Editing a minibinder against a BD-FAE-like domain-containing protein

The binder covered two neighbouring surfaces of its target, a BD-FAE-like domain-containing protein. Its first helix lay on a largely hydrophobic patch rimmed with charged residues, and its strand paired with a target strand through backbone hydrogen bonds.

Target sequence: MIVKILKNLNKNIIFIHVCIGDLYPNDDKCIAYKYGPDPIQVIDCHLPKGPYAPIVVLLIHGGFWNSIYNRSIENAVGNDLLRFKIVVCNLDYRSIGNGGDYPNTFYDVANGTDLIRTIAKEHGFNSNRVIVVGHSAGGQLGGYITGRFRLTPDQPGYSTNPLRPIAFVSQAGVNNMWDGADQANETGSGAVISFLGGPYQTYPERYLLSSLAASSNLSVKFV

Starting minibinder, 63 residues: MSNLTEDEKLLVFIILVSMHRHKYGKDFEVDDDDTLEEAIEKIFSEMKEDEDIDIEIIFIKNN

Predicted structure:
Amino acid sequence: MIVKILKNLNKNIIFIHVCIGDLYPNDDKCIAYKYGPDPIQVIDCHLPKGPYAPIVVLLIHGGFWNSIYNRSIENAVGNDLLRFKIVVCNLDYRSIGNGGDYPNTFYDVANGTDLIRTIAKEHGFNSNRVIVVGHSAGGQLGGYITGRFRLTPDQPGYSTNPLRPIAFVSQAGVNNMWDGADQANETGSGAVISFLGGPYQTYPERYLLSSLAASSNLSVKFV
Amino acid sequence: MSNLTEDEKLLVFIILVSMHRHKYGKDFEVDDDDTLEEAIEKIFSEMKEDEDIDIEIIFIKNN
């Protein structure tokens, strides 16, 4: 395992994180970064064996925005992609139960995503062609990431130079958070309200932020 | 894989891998020396015809 250490004993926080290498037998190298002080504020980038395909896949796990789930949900997907020479970055974030929800989960996915450029530069892969792949609740977060270029400075996860994916894949994702809040069944209607801290009548701006990929300014939809 | 570009094949493969793992929760039979096309065909053949497909893809243009 390779640990990135930012050495500055009296000036900077040293972020140390270790990959769980046995879960990715198809990687050649695991590059583990922390993007914050919480143990869950991590991103793992896996380099495949041999020459790389010209894309990076950013995996965003689901789990109802609940902290009982973590990035390990996506390990098998990531390892499958590595077999075909795809660079895979697997993102984790704080969620309901470990300091996440609005706005912290949005800060986390923004910060972890933007770190891909630093990781790519330091480790010799190309970050210009990132495909975001989000499952379930991670589909909603992937949509937020995809629409971040429209944020203003007062919105969570604003950056003057946000990472811009070339494509976004939502697998069983919650792409319309208003519908998610209205549904009174097992599909997560209570989870949306818990995640955003209330109904859209109370926090309309949080629902807009959460559904950025539903905007007409993003390119071609495919069903 | 009739008329797909290599980029389109990669995207289809990414989608199928994600769908298969999340729907069935098990390994699929792909050999280490399979081409991308062979892998796509094998994963697709394991998928049931009556499965609900809940995938949305958004291509992002650089303007």

All structures and binding effects here came from computation, not measurement. Each round compared one edit with the working design, the best so far, which at first was the starting sequence.

Round 1 tried M19F in the first helix, where methionine rested against target Q171. Upon this edit, the complex was predicted to form far less readily. No reliable pose emerged. A rigid ring may not have fitted where a flexible chain had.

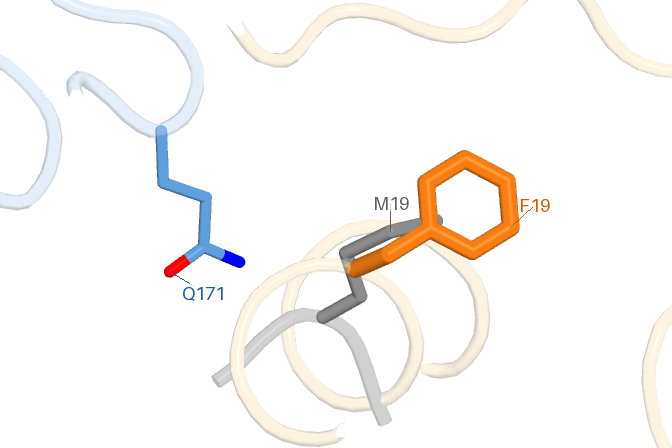
M19F beside target Q171, with the old side chain gray, the new one orange and target residues blue. In every panel, a dashed line is a polar contact in that particular model; a bond that most other predictions lack is treated as absent in the text.

Round 2 tried D54N in the loop before the strand, where aspartate touched target A172 and shared a backbone hydrogen bond with it. Carrying D54N, the binder was expected to attach about as firmly, and the edit was not kept. Asparagine made both contacts, suggesting that the charge mattered little.

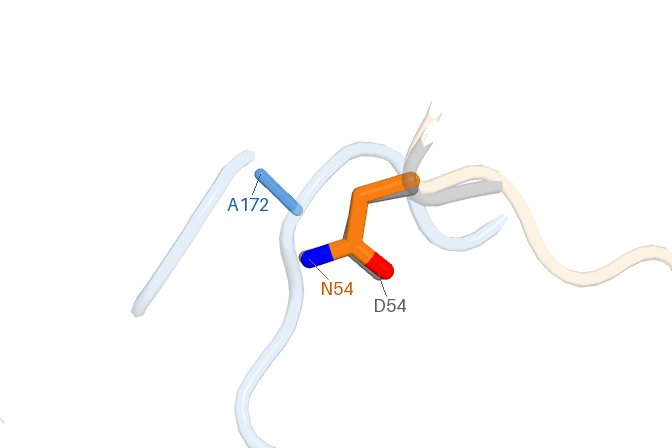
D54N beside target A172.

Round 3 made I57S in the strand, where isoleucine leaned on target F222. Predicted binding worsened. The binder's placement became uncertain, perhaps because small, polar serine gave up hydrophobic contact and favors a strand less.

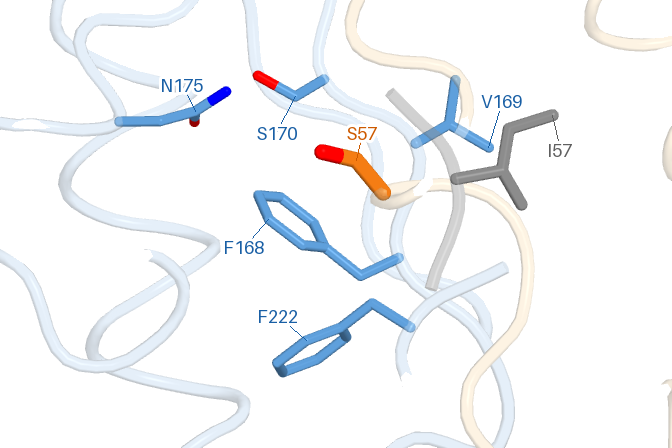
I57S with target F168, V169 and F222.

Round 4 introduced F59N at a strand position that hydrogen-bonded through its backbone to target S219. The modelled complex was likely looser than with the working design. Asparagine only grazed target L218 and V220, the binder shifted, and its I14, V17 and D54 lost packing against target I86, V77 and A172, respectively. The ring may have helped seat the strand, with effects reaching the helix.

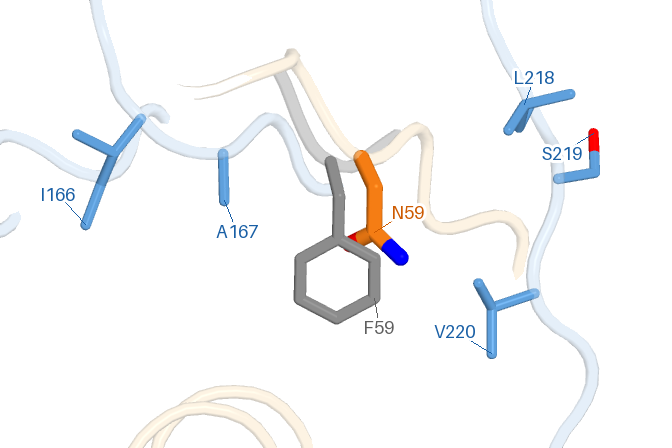
F59N with target L218, S219 and V220.

Round 5 returned to the isoleucine against target F222. The prediction for I57L: a far worse binder. It found no dependable position. Leucine is just as large and similarly hydrophobic, so this result and serine's together suggested a need for isoleucine's beta-branched shape, which suits strands.

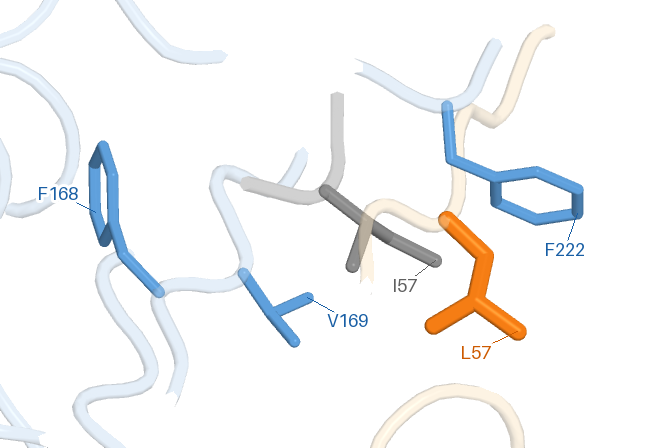
I57L laid onto the earlier design's pose, with target F168, V169 and F222.

Round 6 tried L10Q in the first helix, where leucine contacted target I55 and I86. Upon this edit, the complex was computed to form less readily. Glutamine retained only I55, while binder F13, V17 and F28 lost contact with target L81, V77 and D80, respectively. A polar amide probably suited this nonpolar patch poorly.

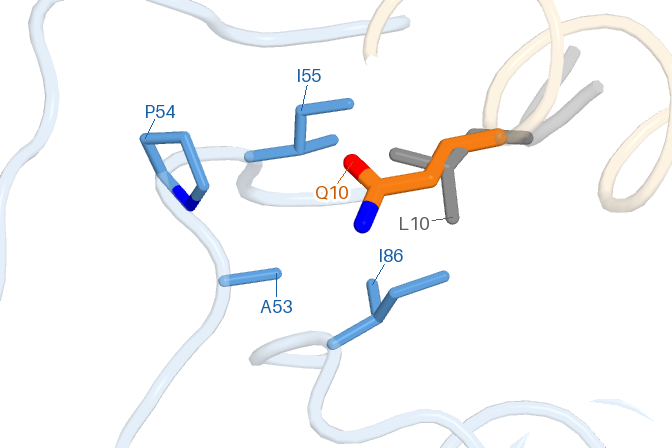
L10Q with target I55 and I86.

Round 7 made I14F at a helix position nestled against target V57, L81 and I86. Carrying I14F, the binder was expected to attach far less firmly. No trustworthy arrangement was found, plausibly because the larger ring crowded the space between helix and target.

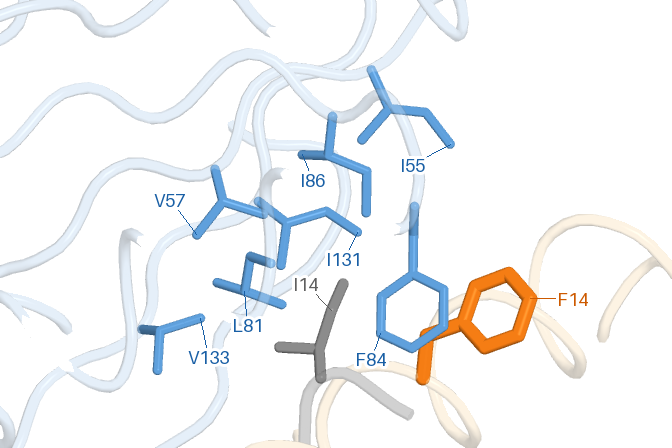
I14F with target V57, L81, F84 and I86.

Round 8 tested L11F, replacing a helix leucine that touched target I131. Modelled binding worsened. The pose moved, and phenylalanine lay against target A53, P54, I55 and I86. Binder E8 gained a salt bridge to target R129, but binder L10 lost target I55 and I86, and binder F13 lost target L81. The ring seemed to win its contacts at its neighbours' expense.

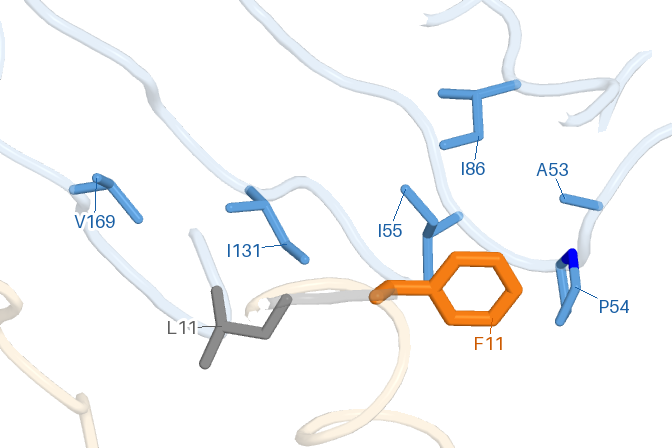
L11F with target A53, P54, I55, I86 and I131.

Round 9 tried F59V at the strand position paired with target S219. The predicted complex was likely far looser than with the working design. Its geometry was unresolved. Valine favors strands, so that preference alone apparently could not replace phenylalanine's size and shape.

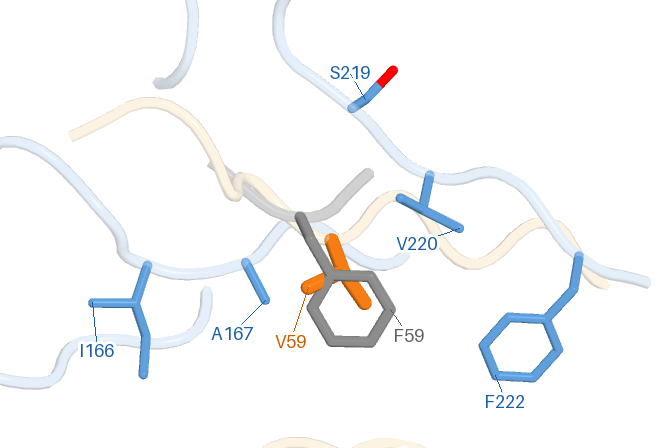
F59V with target A167, S219 and V220.

Round 10 shortened the helix valine that sat against target V77, D80 and L81. V17A: a worse binder, by computation. The variant could not be placed with confidence, and alanine was probably too short to span those residues.

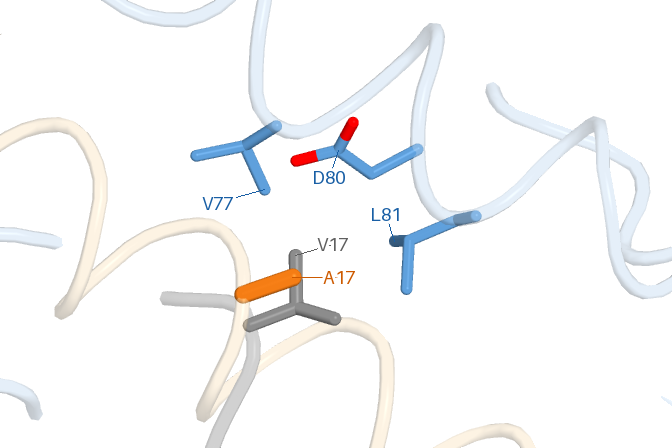
V17A laid onto the earlier design's pose, with target V77, D80 and L81.

Round 11 made H22T in the first helix, where histidine hydrogen-bonded to target E74 and H135 and also pressed against the latter. Upon this edit, the complex was predicted to form less readily. No clear pose remained. Threonine may have been unable to reach those partners while offering little nonpolar surface in exchange.

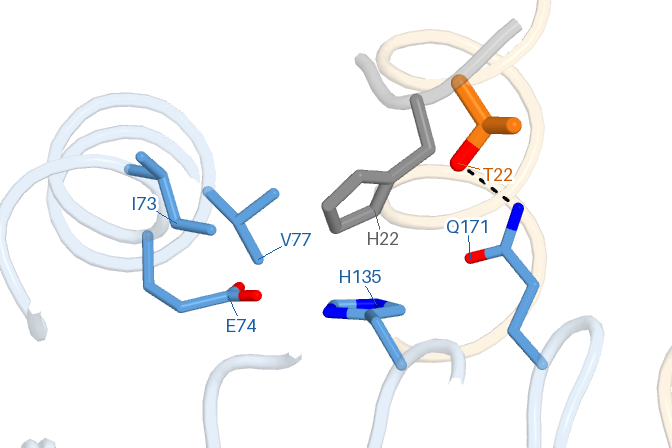
H22T with target E74, V77 and H135.

Round 12 introduced F59K, again opposite target S219. Carrying F59K, the binder was expected to attach far less firmly. The model settled on no convincing placement. Polar, branched and charged replacements had all fared worse, pointing to a need for the aromatic ring, although the original backbone contacts did not explain why.

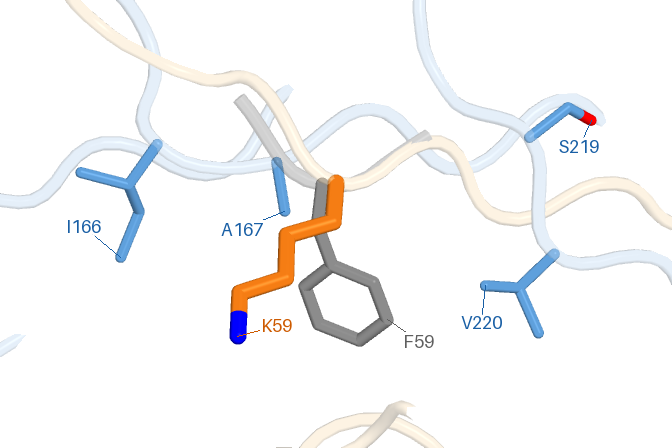
F59K with target I166, A167, S219 and V220.

Round 13 tried I14P, replacing the helix isoleucine that met target V57, L81 and I86. Predicted binding improved, and I14P entered the working design. Proline lay against target F84 and I86 in a shifted pose. Binder L11 gained target I55, and binder I15 gained target V57 and I131. In exchange, binder D7 lost its salt bridge to target R129, and binder L10 left target I55 and I86. Proline usually disrupts helices, but here its compact ring, or a bend it introduced, may have let I15 settle into the hydrophobic patch in a way that bulky phenylalanine did not allow.

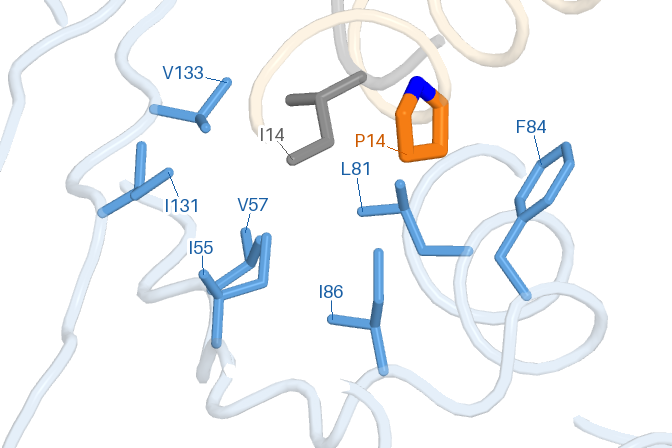
I14P with target V57, L81, F84 and I86.

Round 14 added H22V. In the shifted pose, histidine touched target V77 and no longer made its earlier hydrogen bonds. The modelled complex was likely tighter than with the working design, so H22V was carried forward alongside I14P. Valine fitted against target A76, V77 and D80, although binder D27 lost a salt bridge to target R83. A compact nonpolar side chain probably matched this face of the target helix. Threonine has a similar shape but was tried before I14P, so either its hydroxyl or the earlier pose could explain the contrast.

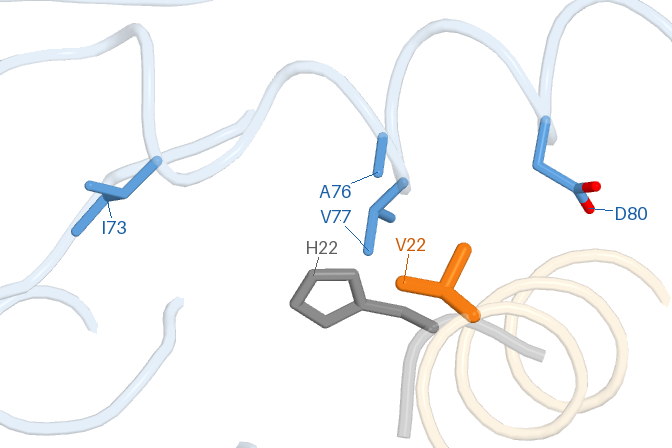
H22V with target A76, V77 and D80.

Round 15 reversed a charge in the second helix, at a glutamate with no lasting target contact. E41K: essentially no change in predicted binding, and the edit was set aside. Lysine found no regular partner either, which probably explained the tolerance.

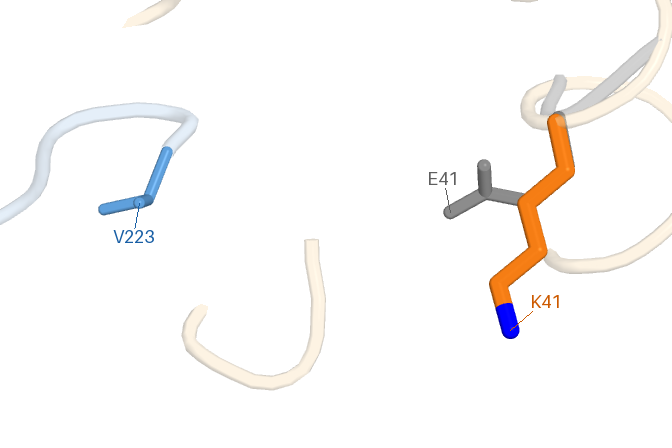
E41K with target V223.

Round 16 made E8D in the first helix, where glutamate had no consistent contact with the target. Upon this edit, the complex was predicted to form less readily. Aspartate also lacked a stable partner, while binder L4 gained target V220 and F222, and binder I40 gained target F222. These contacts did not explain the decline, though aspartate's weaker preference for helices may have contributed.

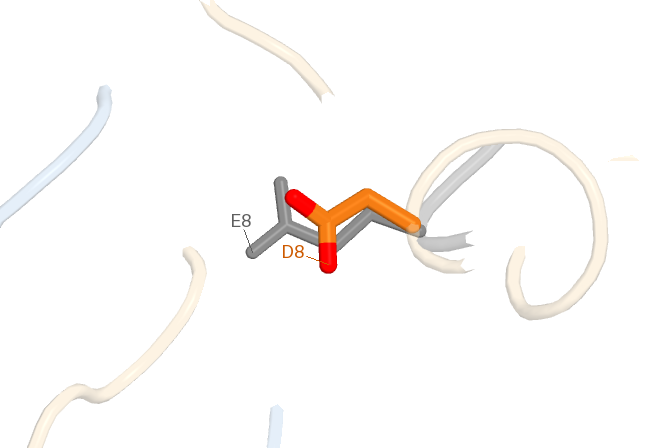
E8D, with no target residue near enough to be drawn.

The best design overall carried I14P and H22V. It had a confidently modelled interface and was predicted to be a far better binder than the start.

Final sequence: MSNLTEDEKLLVFPILVSMHRVKYGKDFEVDDDDTLEEAIEKIFSEMKEDEDIDIEIIFIKNN

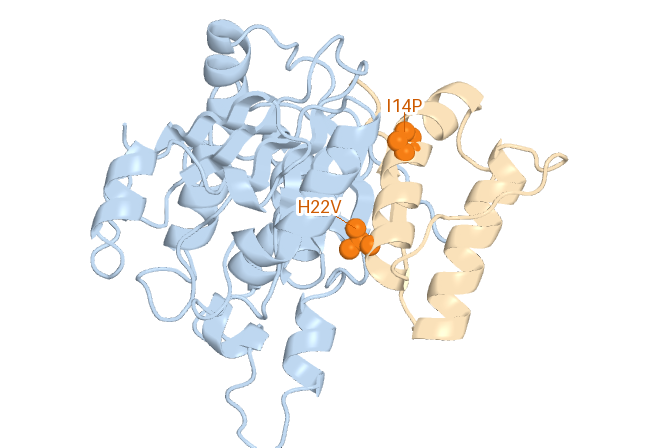
The whole final complex, with the target pale blue, the binder pale orange and the side chains changed by I14P and H22V as orange spheres.

The predictions favored a helix with closely fitted nonpolar side chains: L11 on target I55 and R129, compact P14 and V17 on target F84, I15 among target V57, L81, I131 and V133, and V22 on target A76, V77 and D80. Valine at 22 was tested only with P14 present. At the polar rim, binder S18 hydrogen-bonded to target D80 and binder R21 formed a salt bridge with it, though neither was edited, while flexible M19 met target Q171.

They also favored backbone pairing from binder D54, E56, I58 and I60 to target A172, S170, F168 and I166, respectively, supported by beta-branched I57 on target V169 and aromatic F59 on target A167. Charge appeared to matter little at binder positions 41 and 54. The changes to avoid, mostly judged on the starting design, were phenylalanine at 11, 14 or 19, glutamine at 10, threonine at 22, shorter side chains at 8 or 17, and loss of the isoleucine at 57 or the ring at 59.